A helical minibinder against the tryptophan-rich protein of Aeromonas

A tryptophan in a loop near the end of the chain was the landmark of this site on the target, the tryptophan-rich protein of Aeromonas. It belonged to a surface that mixed hydrophobic side chains with charged ones, against which variants of a 77-residue minibinder were compared. All structures and binding effects described here were predicted by computation, and none was measured.

Target sequence: MYPSDTLLFTKWTRVAGADDTHYFLVVACERNGAGDLAKVTLQDIEDLSEQEVDCHELEESQHWFAGWR

Starting binder sequence: MTEKQRLIKRYIMKALLTILDKMENGEKLNTLDDFDALMEELKKEMGVSSKLEKEAFESAKKRARSLFIKMLAAKAQ

In silico complex, binder last:
Amino acid sequence: MYPSDTLLFTKWTRVAGADDTHYFLVVACERNGAGDLAKVTLQDIEDLSEQEVDCHELEESQHWFAGWR
Amino acid sequence: MTEKQRLIKRYIMKALLTILDKMENGEKLNTLDDFDALMEELKKEMGVSSKLEKEAFESAKKRARSLFIKMLAAKAQ
């Protein structure tokens, strides 16, 4: 679990396949009823699309990498 | 990827890195006028001169502006 303050404005890379790399910025964080960080909103910096991603997926997915790599 | 698209991607990333660094250091960056001034400085620093480069930079700036507005809103929370 990440505190919301540590994820806001962090940089992320999603790799969906060869030559399918997209760069994101965390622009919002959501907490659950227990006060734990549950979801983040990632904005694609090129096409400006947004998606909500569970914080566990950022930590555990082989598709998400910290930083713009 | 076209050369223009490659430039746009490079300029977006540099613009956002510059904005994030300025926010982290507590520098004044609170208005669209502040954003515009910063982008003009960056344009000069990156040596943007050809027609292709200018078009790519303007496209990148448009996207960076949208993200800057979101970043300001998120900080106000």
């Amino acid at each position: 679990m990440y505190p919301s303050d540590t994820l806001l404005f962090t940089k992320w890379t999603r790799v969906a396949g060869a030559d399918d790399t997209h760069y994101f910025l965390v622009v919002a964080c959501e907490r659950n009823g227990a006060g734990d960080l549950a979801k983040v909103t990632l904005q694609d910096i090129e096409d400006l699309s947004e998606q909500e991603v569970d914080c566990h997926e950022l930590e555990e997915s082989q598709h998400w990498f910290a930083g713009w790599r | 990827m076209t050369e223009k698209q490659r430039l746009i991607k490079r300029y977006i990333m540099k613009a956002l890195l510059t904005i994030l660094d300025k926010m982290e250091n507590g520098e004044k960056l609170n208005t669209l006028d502040d954003f515009d001034a910063l982008m003009e400085e960056l344009k000069k620093e990156m040596g943007v001169s050809s027609k292709l480069e200018k078009e790519a930079f303007e496209s990148a700036k448009k996207r960076a502006r949208s993200l800057f507005i979101k970043m300001l809103a998120a900080k106000a929370q």

On the binder's first helix, K9 lay against target Y23 and E46, while I12, M13, L16 and L17 together covered target I45 and W68. Binder L17 also met target K11, and binder L20 reached target F9, K11 and L25. The third helix contributed R63, L67, K70, M71 and A74, with K70 forming a salt bridge to target E50. Each round altered the template, meaning the best design so far, and was judged against it.

Round 1 substituted R to Y at position 63, in the third helix, and was predicted to weaken binding greatly. The arginine had hydrogen-bonded to the backbone of target E46 and rested against target L48. The variant could not be placed reliably, so the explanation remained an inference: a stiff, neutral ring probably could not replace a flexible, positive donor beside an acidic loop.

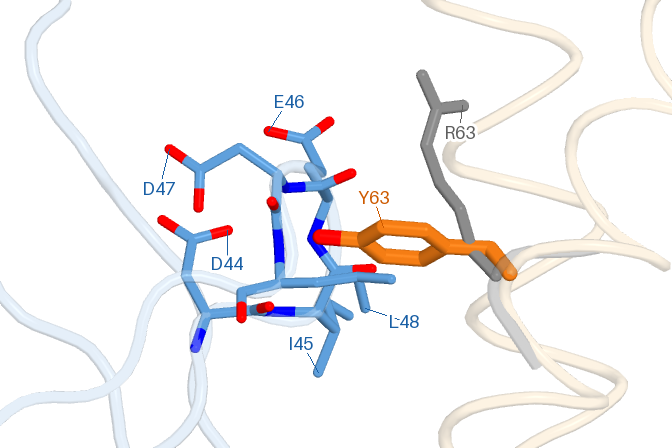
R to Y at binder position 63, overlaid on the earlier pose near target I45, E46 and L48, with the old side chain gray, the new one orange and target residues blue. Each close-up shows one of several predicted models, with close polar atoms joined by dashes; some don't hold up in repeat predictions, and the text doesn't count them.

In round 2, L to K at position 20, in the first helix, was computed to be highly unfavorable. No dependable binding geometry emerged. Lysine would have brought a charge to the nonpolar surface of target F9 and L25, and may also have been repelled by target K11.

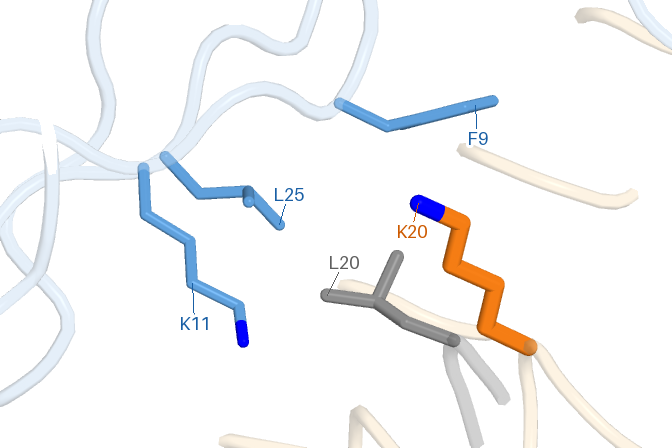
L to K at binder position 20, beside target F9, K11 and L25.

Round 3 paired L to F at position 16 with R to M at position 63, and predicted binding weakened sharply. Binder L16 had lain against target I45 and W68, where a ring would need more room, and methionine could not donate the arginine's hydrogen bond to target E46. The complex was too uncertain to interpret, and either substitution could have been responsible.

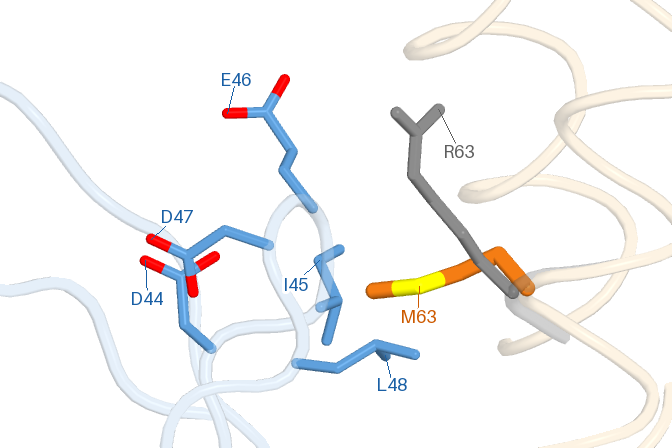
R to M at binder position 63, overlaid on the earlier pose near target I45, E46 and L48.

K to Y at position 9, in round 4, was predicted to weaken binding severely and gave no trustworthy arrangement of the chains. The lysine had touched target Y23 and E46, plausibly offering its hydrocarbon stem to the ring and its charge to the acid. Tyrosine could not have served both purposes.

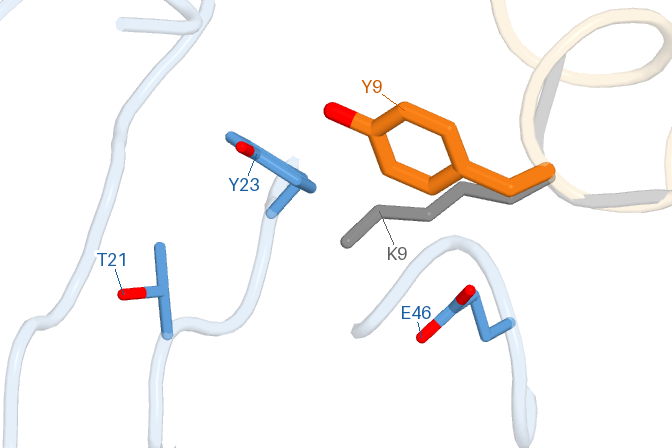
K to Y at binder position 9, overlaid on the earlier pose near target T21, Y23 and E46.

Round 5 combined K to V at position 9 with I to E at position 12, a pair computed to be strongly unfavorable. The binder's placement was again unresolved. Removing a positive charge near target E46 and setting a negative one against target I45 were both plausible costs. The starting design remained the template.

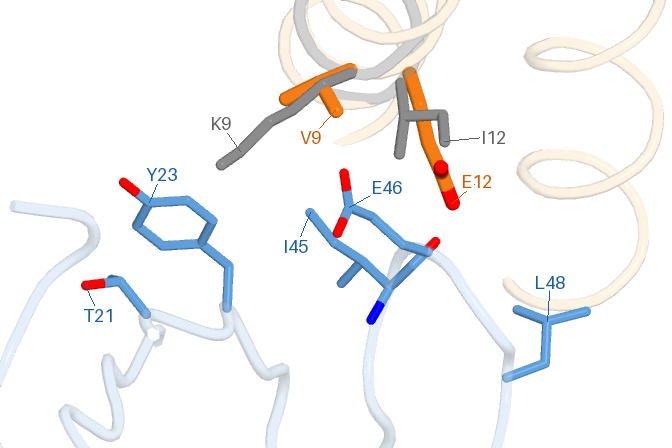
K to V at binder position 9 and I to E at position 12, overlaid on the earlier pose near target Y23, I45 and E46.

In round 6, L to N at position 17, in the first helix, was predicted to strengthen binding. Leucine had simply leaned on target K11 and W68, whereas asparagine hydrogen-bonded to the lysine and still touched the tryptophan. A polar partner for target K11 apparently outweighed that residue's lost contact with binder L20. This variant became the template.

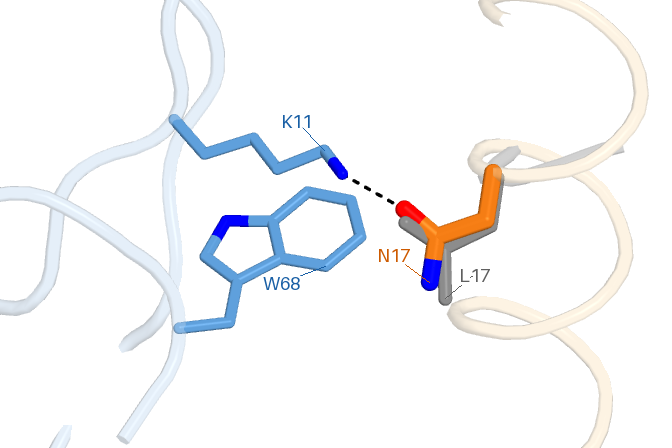
L to N at binder position 17, beside target K11 and W68.

Round 7 introduced M to L at position 13 and N to P at position 17, which together were computed to be very unfavorable. The leucine kept the methionine's contacts with target Y23 and W68 and added I45. Proline still met target W68 but lost the hydrogen bond to target K11, and binder A74 left target L8. Proline also lacks a backbone amide hydrogen and may have strained the helix, although its effect was not isolated.

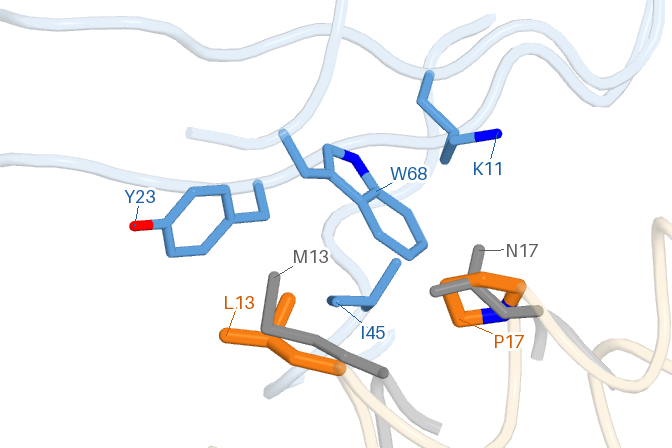
M to L at binder position 13 and N to P at position 17, with target K11, Y23, I45 and W68.

N to F at position 17 and M to T at position 71, in round 8, were predicted to weaken binding greatly. No reliable complex was obtained. Phenylalanine could not accept the hydrogen bond from target K11, and threonine was probably too short to reach target F9 and L25 as methionine had.

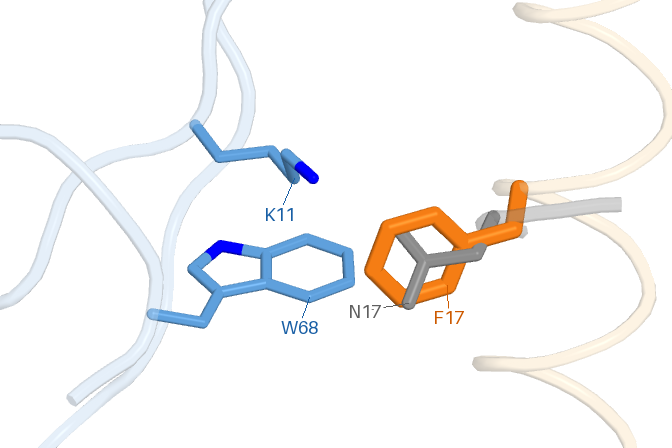
N to F at binder position 17, beside target K11 and W68.

Round 9, Q to E at position 5, left predicted binding about the same. Neither side chain, early in the first helix, held a lasting contact with the target, and the template kept its glutamine.

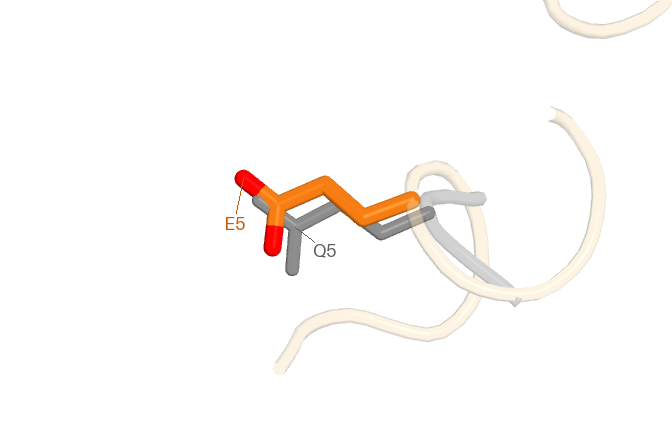
Q to E at binder position 5, with no target residue close enough to draw.

In round 10, I to F at position 12 was computed to be highly unfavorable. Isoleucine had touched target I45 and E46, while phenylalanine kept only I45. Elsewhere, binder K9 lost target Y23, binder L16 shifted from target I45 to L25, binder L20 shifted from target F9 to K11, and binder K70 gained target F9. Such widespread change suggested that the ring had displaced the helix.

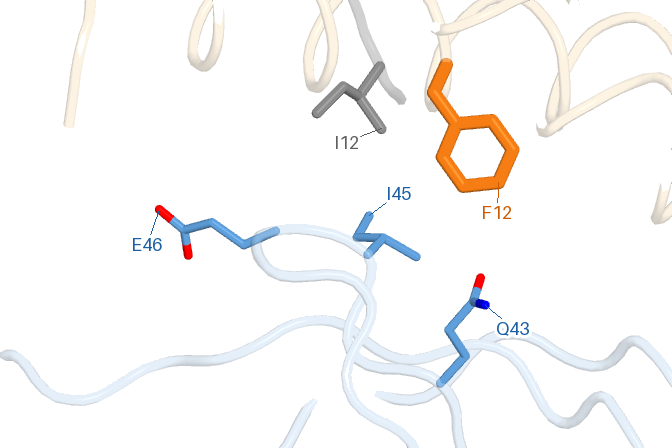
I to F at binder position 12, near target Q43, I45 and E46.

Round 11 joined L to F at position 16 with M to Y at position 71, and binding was predicted to weaken by a wide margin. The phenylalanine retained target I45 and W68 and added L25, while the tyrosine kept target F9 but lost L25. Binder L67 gave up target I45 and L48 for L25, and binder L20 traded target F9 for K11. The rings may have disturbed how the helices sat, but their separate effects were unknown.

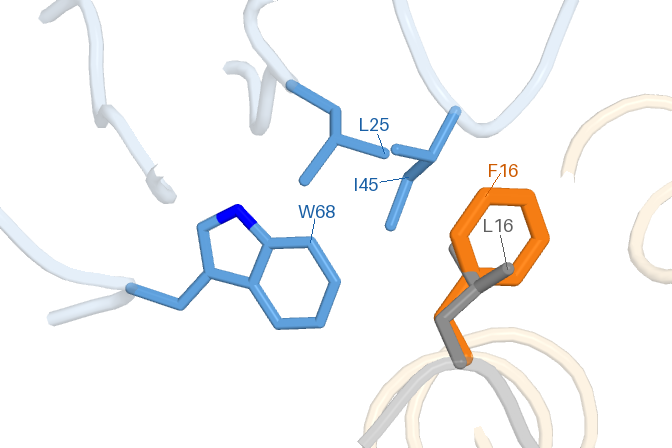
L to F at binder position 16, among target L25, I45 and W68.

K to R at position 54, in round 12, was computed to be essentially neutral. This third-helix position kept its charge and made no consistent contact with the target. Binder N17 lost its contact with target W68 at no evident cost, and the substitution was not retained.

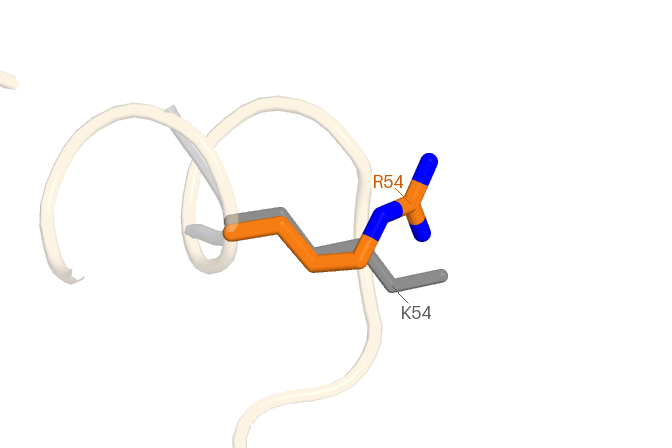
K to R at binder position 54, with no target residue near enough to show.

Round 13 made two substitutions, I to T at position 12 and S to V at position 66, and was predicted to strengthen binding. Threonine, branched like isoleucine but smaller, stayed against target I45 and released E46. On the third helix, valine settled against target L48, which serine had only grazed. Binder L16 and L67 both gained target L25, and binder K70 turned its contact with target Q43 into a hydrogen bond, although binder L20 lost target F9 and binder L67 lost target L48. Less bulk on one helix and more nonpolar surface on the other may have improved the fit. Neither substitution could be credited alone, and both entered the template.

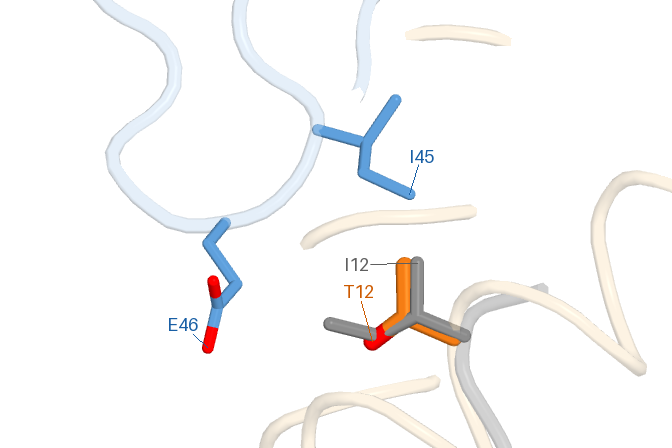
I to T at binder position 12, beside target I45 and E46.

In round 14, L to Y at position 16 was computed to be unfavorable. Tyrosine preserved the contacts with target L25, I45 and W68 and hydrogen-bonded to target Q43, while binder R63 gained a hydrogen bond to the backbone of target I45. However, binder T12, R63 and V66 lost their packing against target I45, E46 and L48, respectively. The new bonds apparently did not repay that disruption, and leucine stayed.

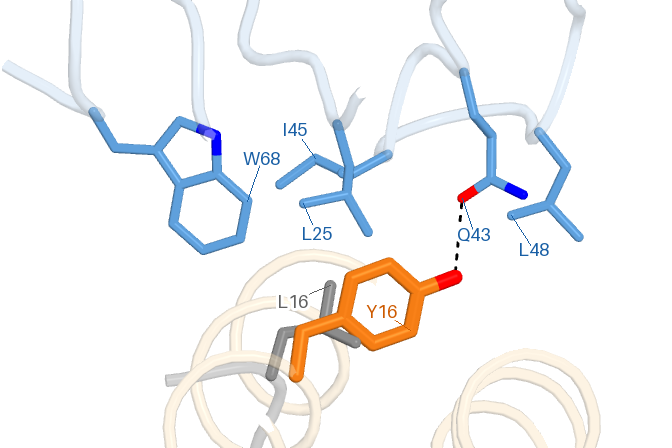
L to Y at binder position 16, among target L25, Q43, I45 and W68.

Round 15 applied Q to E at position 5 to the newer template, with no appreciable change in predicted binding. Both side chains merely brushed target E46, probably too lightly for charge to matter. The template was unchanged.

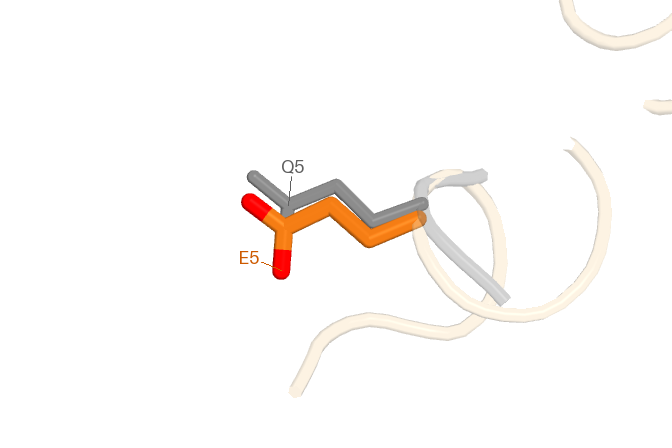
Q to E at binder position 5, with no target residue within drawing range.

T to W at position 12, in round 16, was predicted to weaken binding sharply. Where threonine had rested on target I45, tryptophan hydrogen-bonded to that residue's backbone and reached target L48. Binder K9 gained a salt bridge to target E46 but lost Y23, and binder M13 left target Y23 and W68 for I45. As with phenylalanine, bulk here seemed to pull neighboring residues from their aromatic partners.

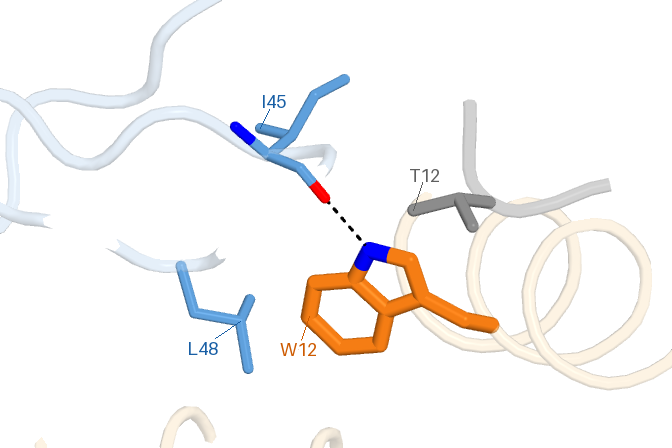
T to W at binder position 12, beside target I45 and L48.

Round 17 combined Q to S at position 5 with N to F at position 17 and was computed to be unfavorable. Serine, like glutamine, scarcely reached target E46. Phenylalanine lay against target K11 without the hydrogen bond or the contact with target W68, while binder M13 gained target I45 and binder K9 lost target E46. Position 17 was the likelier cause, though the pairing left this unproven.

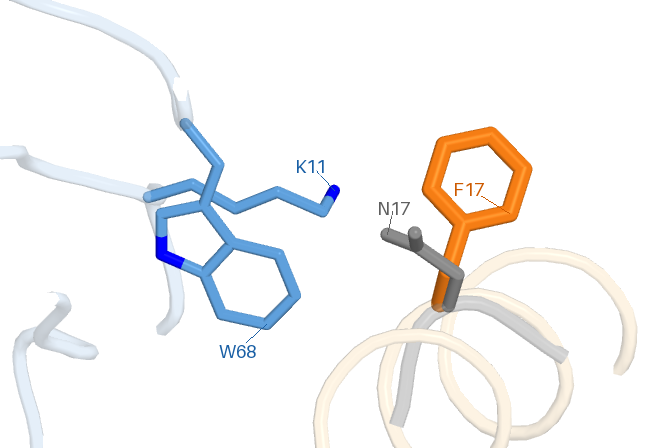
N to F at binder position 17, near target K11 and W68.

The best design overall was the template from round 13, carrying I to T at position 12, L to N at position 17 and S to V at position 66. Together these were predicted to strengthen binding greatly over the start, and the interface was modelled with confidence.

Final binder sequence: MTEKQRLIKRYTMKALNTILDKMENGEKLNTLDDFDALMEELKKEMGVSSKLEKEAFESAKKRARVLFIKMLAAKAQ

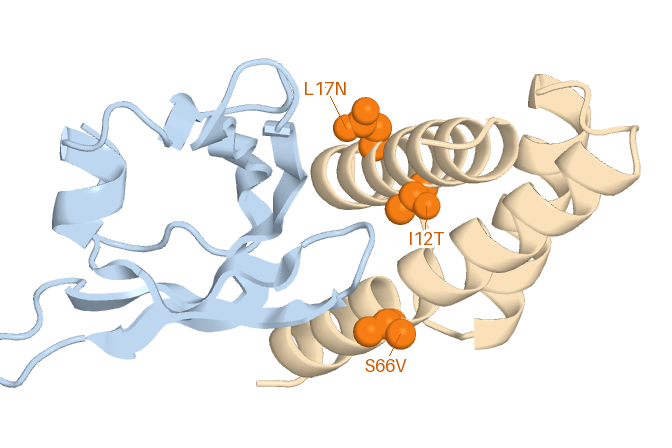
The whole final complex, with the target pale blue, the binder pale orange and side chains that differ from the start as orange spheres.

The predictions favored moderately sized side chains over the target's hydrophobic surface. Binder T12, M13 and L16 covered target Y23, L25, I45 and W68, while binder V66, L67, M71 and A74 covered target F9, L25, I45 and L48. Around them, the preferred design supplied complementary polar groups: an asparagine at position 17 for target K11, a lysine at 9 beside target Y23 and E46, an arginine at 63 for the backbone of target E46, and a lysine at 70 for target Q43 and E50. Threonine at 12 and valine at 66 were supported only as a pair, and single substitutions at binder positions 5 and 54 mattered little.

The predictions disfavored aromatic rings at binder positions 9, 12, 16 and 63, even where they added hydrogen bonds. Lysine at 20 also fared badly, although the leucine there made no steady contact in the final complex. Proline or phenylalanine at 17, glutamate at 12 and replacements for M71 were suspect, but appeared only in combinations. On this surface, a new hydrogen bond accompanied stronger predicted binding when it came without a bulky ring.